Residue replacements in an antibody Fv against a Rhodomicrobium excisionase family protein

The target was an excisionase family DNA binding domain protein from Rhodomicrobium, or possibly one domain of it: MAQSTSEEKSPRFKPFFTVNELAARWGMSARHVRREIESGALQAHRFGKSIRIAAESVAIYEATRRT

The starting Fv, with VH and VL each numbered sequentially, was: VH: QVQLVQSGAEVKKPGASVKVSCKAFGYTSTNYVIHWVRQAPGQGLEWVGWILFKNGATNYAQKFQGRVTMTRDTSISTAYMELSRLRSDDTAVYYCARNDGKRRLGVALDYWGQGTMVTVSS VL: DIQMTQSPSSVSASVGDRVTIACRASQSIFLYLNWYQQRPGKAPQLLIYAADILQSGVPSRFSGSGSGTDFTLTINSLQPEDFATYYCQQNYGPSLTFGGGTKLEIK

Structure prediction before any mutation:
């Protein structure tokens, strides 16, 4: 990959999870993930019929639910 | 104790397909994920994708999209990775791996299979 | 994808030395960084997760540090069994990526 070293330090890629991807990450069912979204514990976006969860939202969720 | 045992080495010609198996032992549920990671000789580790064992959902690295298929057979606790249209740069050791069941800060691959050497020679 | 760049690609050191290995992410990955050790002919083994938490059974001479984009693995008082290749790996997003590896050779 050709590296341009100019000041392109701002985030240029914002990763998103699908419900199934997040379920796999957590070792949980898709139903569990949807329940966390419905309760408001996990922030998500609707994109047509799809649900997308920003990686930053997952990080906040994981950090606040560490016990 | 979790253990992952993989199928034996394969030698293939360019254009062929290969299917590697990964049998899981010591599991108490089917709600787990098997990751596949490959390593070309003298090279680093490269994530290929994962399969959620319970429902068969998959996620493939973009590089392999269209050439890789991951499946599983829940009755024998076995995951499979099939790579098609092989070329010489697919020569690598293919590992299966999974999380140790802890869900702290994302995926950490604590349990690894022994690896399966796939050689593609022209 | 989030790119992970390791440096150096190789390092030679003596038993007893302190070695530091660097890993840089192309964007912030917060603390979502793991380290793996791979001895010759063996599968990788998890060494550190969450940037600085040692996996169970890993000797205390290993430590990790960093957050955001810049991370380091440090080995204090290098032992003969530490001759291996070390990989960083991000798990911030749904796709995993590994660094290119750092081969540690013992003089």
């Amino acid at each position: 990959m050709a590296q341009s070293t100019s000041e392109e330090k701002s985030p240029r890629f914002k990763p998103f999870f699908t419900v199934n991807e997040l379920a796999a990450r957590w070792g949980m069912s898709a139903r569990h993930v949807r329940r966390e979204i419905e309760s408001g514990a996990l922030q998500a976006h609707r994109f047509g019929k799809s649900i997308r969860i920003a990686a930053e939202s997952v990080a906040i969720y994981e950090a606040t639910r560490r016990t | 104790q979790v253990q992952l045992v993989q199928s034996g080495a394969e030698v293939k010609k360019p254009g062929a397909s290969v299917k590697v198996s990964c049998k899981a032992f010591g599991y108490t549920s089917t709600n787990y994920v098997i990751h596949w990671v490959r390593q070309a000789p003298g090279q680093g580790l490269e994530w290929v994708g994962w399969i959620l064992f319970k429902n068969g959902a998959t996620n493939y690295a973009q590089k392999f999209q269209g050439r890789v298929t991951m499946t599983r057979d829940t009755s024998i606790s076995t995951a499979y990775m099939e790579l098609s249209r092989l070329r010489s740069d697919d020569t690598a050791v293919y590992y299966c791996a999974r999380n140790d069941g802890k869900r702290r800060l994302g995926v950490a691959l604590d349990y690894w299979g022994q690896g399966t050497m796939v050689t593609v020679s022209s | 994808d989030i790119q992970m760049t390791q440096s150096p690609s190789s390092v030679s050191a003596s038993v007893g030395d302190r070695v530091t290995i660097a890993c840089r992410a192309s964007q912030s990955i917060f603390l979502y960084l793991n380290w793996y050790q791979q001895r010759p002919g063996k599968a990788p083994q998890l060494l550190i997760y969450a940037a600085d938490i040692l996996q169970s059974g890993v000797p205390s001479r290993f430590s990790g540090s960093g957050s955001g984009t810049d991370f380091t693995l440090t080995i204090n008082s290098l032992q003969p069994e530490d001759f291996a290749t070390y990989y960083c790996q991000q798990n911030y997003g749904p796709s995993l990526t590994f660094g290119g590896g750092t081969k540690l050779e013992i003089k």

All structures and outcomes here were computed by a predictive model, not measured in an assay.

1. VL N91D changed a CDR-L3 asparagine whose backbone hydrogen-bonded to target R25. The mutant ranked far better than the starting design and became the current lead. Aspartate kept that bond, while VH L105 gained contact with target E62, VL F30 and Y92 met target E56, and VH A57 left target N20. A negative charge near the arginine may have helped, though the unchanged bond did not explain so large a gain.

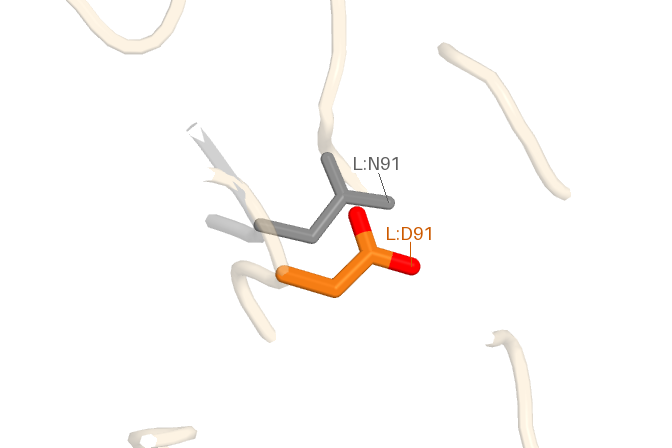
VL N91D is shown with the old side chain gray and the new one orange; target residues, blue in close-ups, are too distant to appear here. Throughout, dashed lines are the polar contacts of just the one model drawn; the discussion ignores those that don't recur across predictions.

2. VL Y92F removed the hydroxyl from a CDR-L3 tyrosine that lay against target P15, A55 and E56 and hydrogen-bonded to the E56 backbone. The replacement was predicted to be tolerated, without a gain, so the current lead stayed. Phenylalanine lost the bond but touched the same residues, suggesting that the ring mattered more than its hydroxyl.

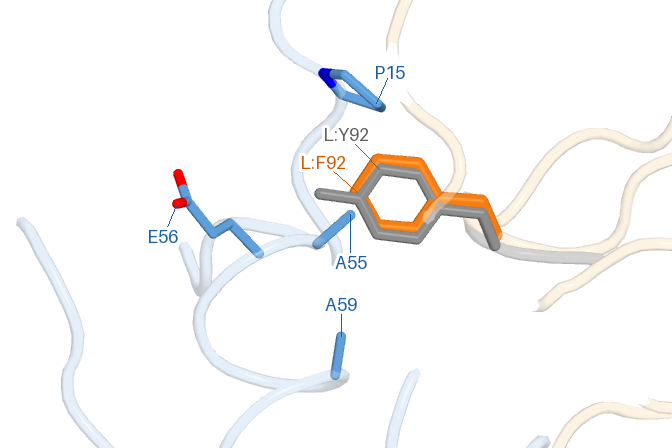
VL Y92F is shown with target P15, A55, E56 and A59.

3. VL G93W replaced a CDR-L3 glycine that only grazed target P15, F17, R25 and A55. A much weaker binder was expected. Tryptophan rested on target P15, but VL Y92 lost that residue and VL P94 lost target F16. The bulky ring probably took up room that its loop neighbors needed.

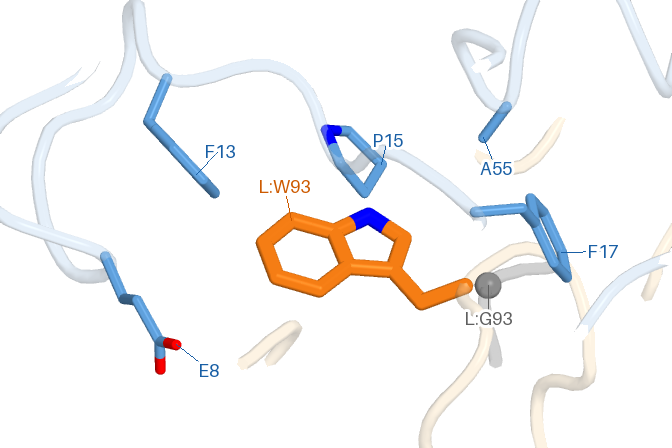
VL G93W appears beside target F13, P15, F17 and A55.

4. VL Q27Y altered a CDR-L1 glutamine in marginal contact with target P15. It was predicted to be advantageous and joined VL N91D in the current lead. Tyrosine lay against target K14 and P15, although VL F30 and Y92 stopped packing against target E56. Its flat ring likely covered the proline and the lysine's hydrocarbon stem better than glutamine had.

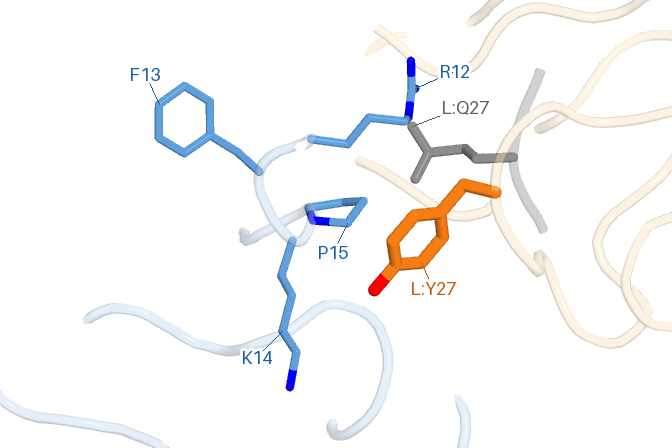
VL Q27Y is drawn with target R12, F13, K14 and P15.

5. VH R104A shortened a CDR-H3 arginine that hydrogen-bonded to the backbone of target E62. This mutant ranked worse than the current lead. Alanine touched target R66 instead, and a methyl group presumably offered too little surface to make up for the arginine's reach and bond.

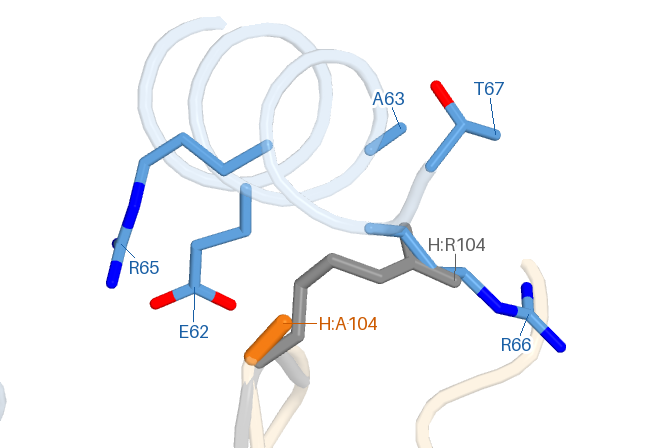
VH R104A is shown with target E62, R65 and R66.

6. VH R104L exchanged the same arginine, with its bond to the target E62 backbone, for a branched hydrophobic residue. The replacement was predicted to be severely damaging. Leucine also lost the bond and touched only target R66, so hydrophobicity alone seemed insufficient. The contacts did not explain why the penalty exceeded alanine's.

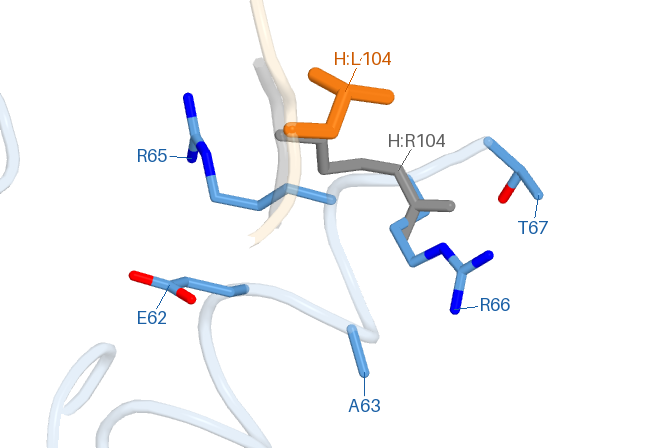
VH R104L is shown with target E62, R65 and R66.

7. VL Y32G removed a CDR-L1 side chain that sat against target A59 and E62 and hydrogen-bonded to E62. The result ranked far worse. Glycine made no steady contact, and the Fv shifted, bringing VH L105 onto target R65 and R66 and VL F30 onto target E56. The tyrosine had probably helped fix the Fv's position on this helix.

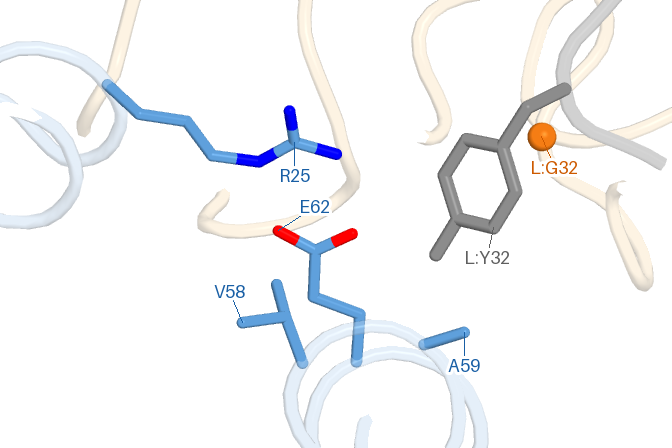
Target R25, V58, A59 and E62 accompany VL Y32G.

8. VH V107W enlarged a CDR-H3 valine that just brushed target R25. The mutant was expected to be a weaker binder. Tryptophan reached target F17 and R25, but the binding position moved: VH V33 lost target A24, and VH N31 switched its hydrogen bond from the backbone of target G27 to that of M28. Making room for the ring apparently cost more than its contacts returned.

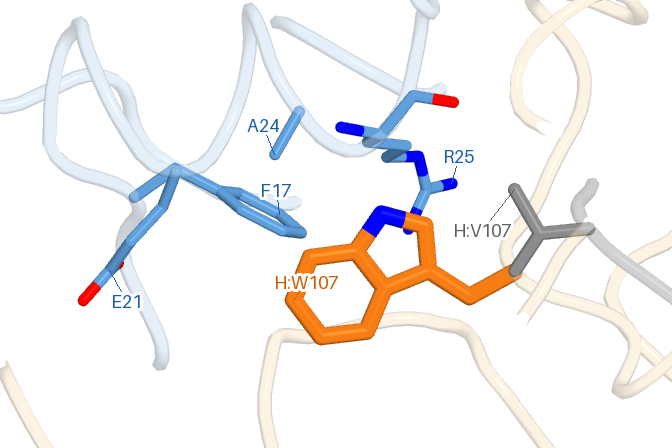
VH V107W appears with target F17, E21, A24 and R25.

9. VL Y92N put a small amide in place of the tyrosine that covered target P15 and A55 and bonded to the E56 backbone. It was predicted to be very damaging. Asparagine only skimmed P15 and A55, and VL P94 lost target F16. Since phenylalanine had been tolerated, the missing ring was the likely cause.

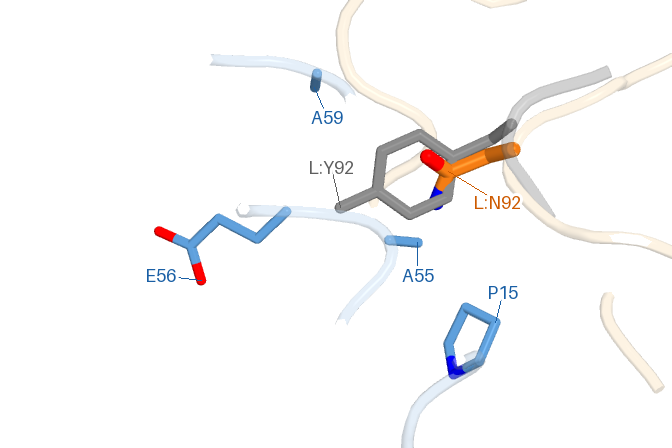
VL Y92N is drawn with target P15, A55, E56 and A59.

10. VH W50K replaced a CDR-H2 tryptophan resting on target E21 and A24. This design ranked far worse than the current lead. Lysine kept only a faint contact with E21, and VL I2 lost target P15. A flexible positive side chain, even near a glutamate, seemed a poor substitute for a broad ring against the helix.

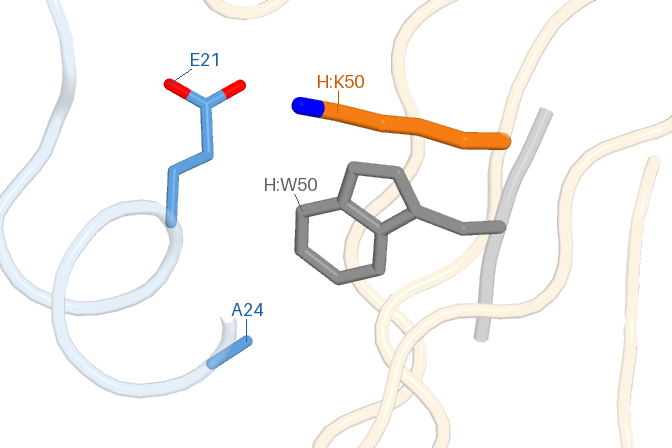
VH W50K is shown beside target E21 and A24.

11. VH R104W put an indole ring in place of the arginine bonded to the backbone of target E62. The mutant was expected to be a stronger binder and became the current lead, retaining VL Q27Y/N91D. Tryptophan contacted target W26, M28, Y61, E62 and R65, and its backbone hydrogen-bonded to target R66. Next door, VH L105 moved from target E62 to R66. The large, flat ring probably filled a partly aromatic patch between helices that alanine and leucine could not span.

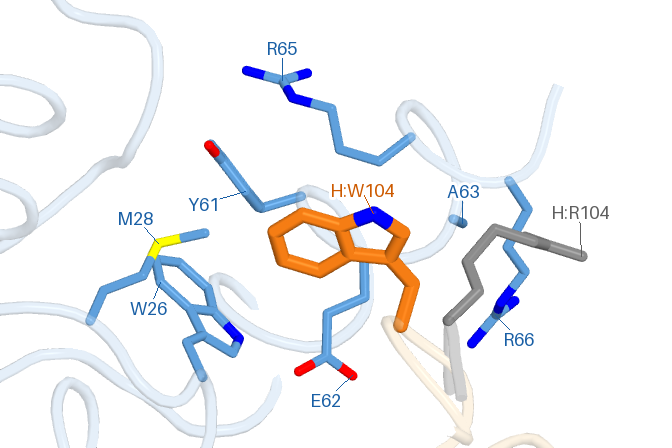
VH R104W appears with target W26, M28, Y61, E62, R65 and R66.

12. VH N59Y changed a CDR-H2 asparagine that hydrogen-bonded to target E21. It ranked about the same and was not carried forward. Tyrosine leaned on E21 without the bond, while VL P94 lost its contact with that glutamate. The new packing may have roughly offset those losses.

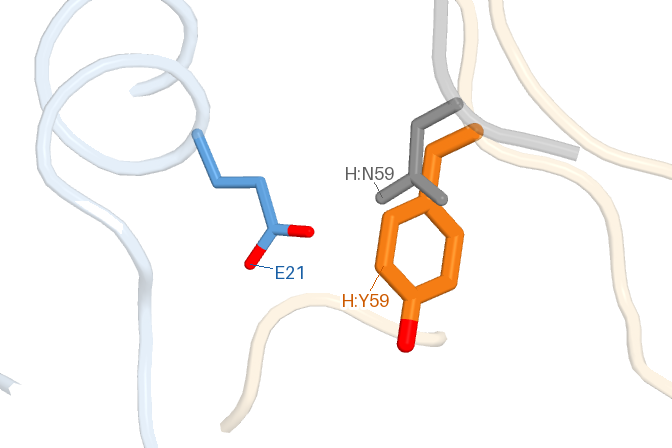
VH N59Y is drawn next to target E21.

13. VL Y32S shrank the tyrosine that lay against target A59 and E62 and by now hydrogen-bonded to both E62 and R66. The expectation was a far weaker binder. Serine scarcely reached A59, and losses elsewhere included the VH N59 bond to target E21 and the VL Y27 contact with target K14. A hydroxyl on so short a side chain presumably could not reach the tyrosine's partners.

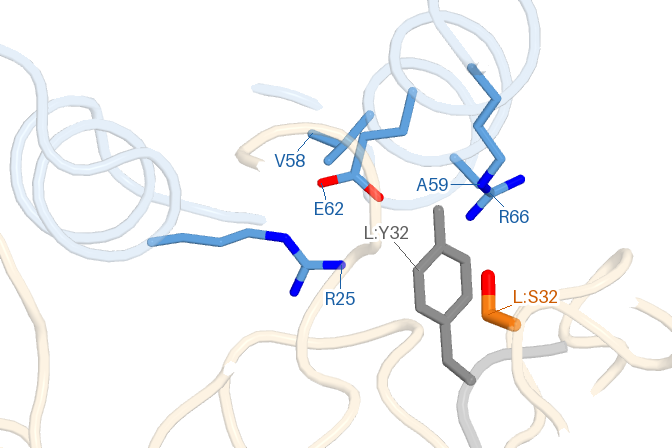
VL Y32S is shown with target R25, A59, E62 and R66.

14. VL Y92P introduced proline where tyrosine touched target P15, A55 and E56 and bonded to the E56 backbone. The mutant ranked far worse. The Fv could not be placed reliably on the target, so there were no contacts to interpret. Proline removed the aromatic ring and may also have distorted CDR-L3 by restricting its backbone.

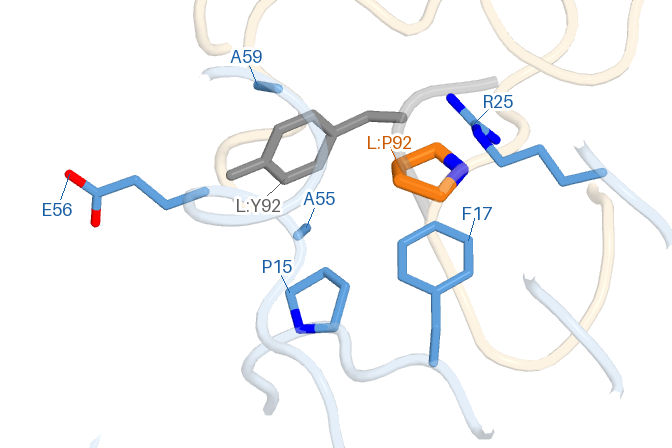
VL Y92P appears with target P15, F17, R25, A55 and E56.

15. VL Y32F took only the hydroxyl from the tyrosine that contacted target A59 and E62 and bonded to E62 and R66. This was predicted to be highly damaging. The ring stayed against A59 and E62, but the hydrogen bonds disappeared, VL L31 lost target R66, and VL I2 lost target P15. This position apparently needed a hydroxyl held out toward those charged residues.

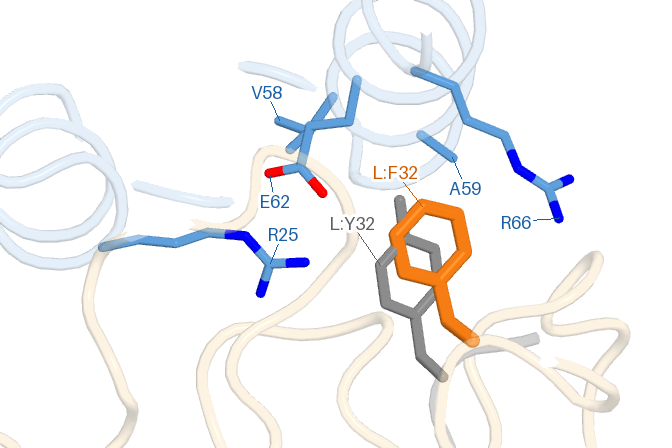
Target R25, A59, E62 and R66 are drawn around VL Y32F.

16. VL Y92F was tried again, now alongside VL Y27 and VH W104, with the tyrosine touching target P15, A55 and E56 and bonding to the E56 backbone. It ranked about level with the current lead, which stayed unchanged. Phenylalanine preserved the packing, VL Y27 gained a hydrogen bond to target E56, and VL I2 lost target P15. The hydroxyl again looked dispensable.

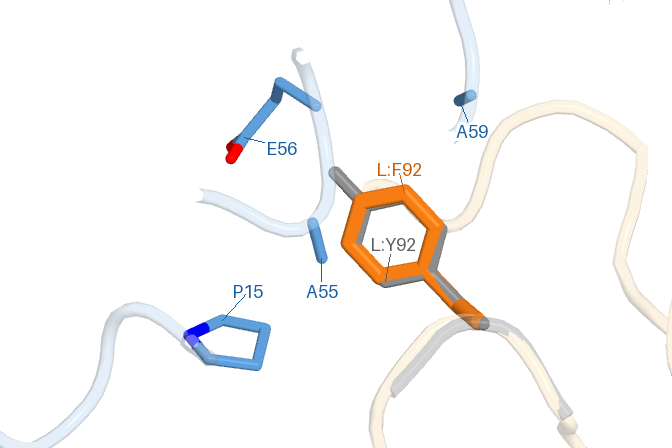
VL Y92F appears beside target P15, A55, E56 and A59.

17. VL Y92T substituted a short, branched side chain for that tyrosine, which covered target P15, A55 and E56 and bonded to the E56 backbone. The mutant was expected to be a much weaker binder. Threonine made only glancing contact with target P15, F17, R25 and A55, and VH N59 lost its bond to target E21. Like asparagine, it was probably too small to cover this surface.

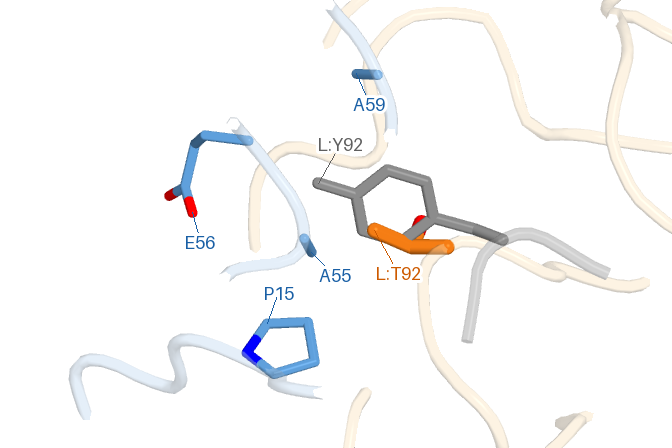
VL Y92T is shown with target P15, A55, E56 and A59.

18. VH R103G removed a CDR-H3 side chain that lightly touched target W26 and M28. The replacement was predicted to be tolerated but brought no gain and was not kept. Glycine had no persistent contact, while VL Y27 picked up target F13. The arginine had likely contributed little.

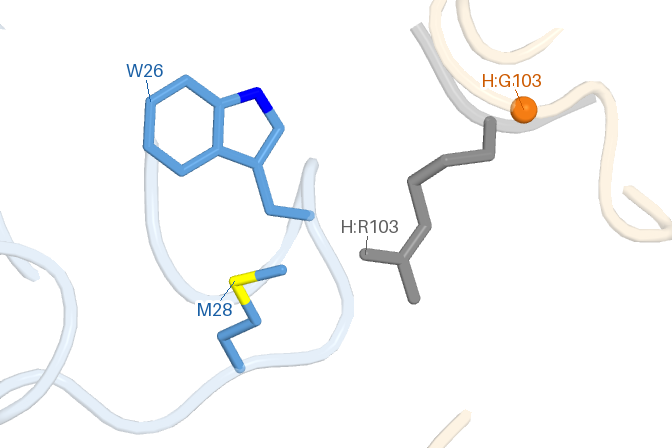
VH R103G is drawn with target W26 and M28.

The best design overall was mutant 11, which combined VL Q27Y/N91D with VH R104W and ranked far better than the start: VH: QVQLVQSGAEVKKPGASVKVSCKAFGYTSTNYVIHWVRQAPGQGLEWVGWILFKNGATNYAQKFQGRVTMTRDTSISTAYMELSRLRSDDTAVYYCARNDGKRWLGVALDYWGQGTMVTVSS VL: DIQMTQSPSSVSASVGDRVTIACRASYSIFLYLNWYQQRPGKAPQLLIYAADILQSGVPSRFSGSGSGTDFTLTINSLQPEDFATYYCQQDYGPSLTFGGGTKLEIK

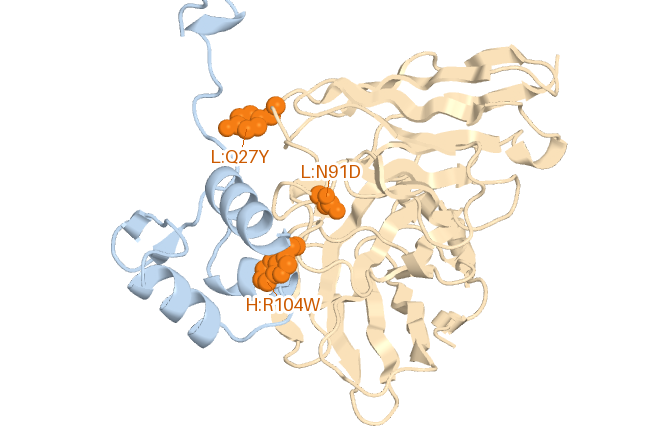
The final complex is shown with the target pale blue, the Fv pale orange, and the side chains that differ from the start as orange spheres.

Against this target, the predictions favored aromatic rings where there was surface to cover. Tryptophan at VH 104 spanned target W26, M28, Y61, E62 and R65, tryptophan at VH 50 covered target E21 and A24, and tyrosine at VL 27 lay along target K14 and P15. VL 92 accepted tyrosine or phenylalanine against target P15, A55 and E56, whereas VL 32 favored tyrosine specifically, probably for its hydrogen bonds to target E62 and R66. Aspartate was strongly preferred to asparagine at VL 91, near target R25. VH 59 and VH 103 were more permissive, tolerating tyrosine and glycine respectively.

The predictions disfavored small polar residues or proline at VL 92, any trimming of VL Y32, lysine at VH 50, and alanine or leucine at VH 104. They also favored keeping VL G93 and VH V107 small, since tryptophan at either position made contacts of its own while other residues lost theirs.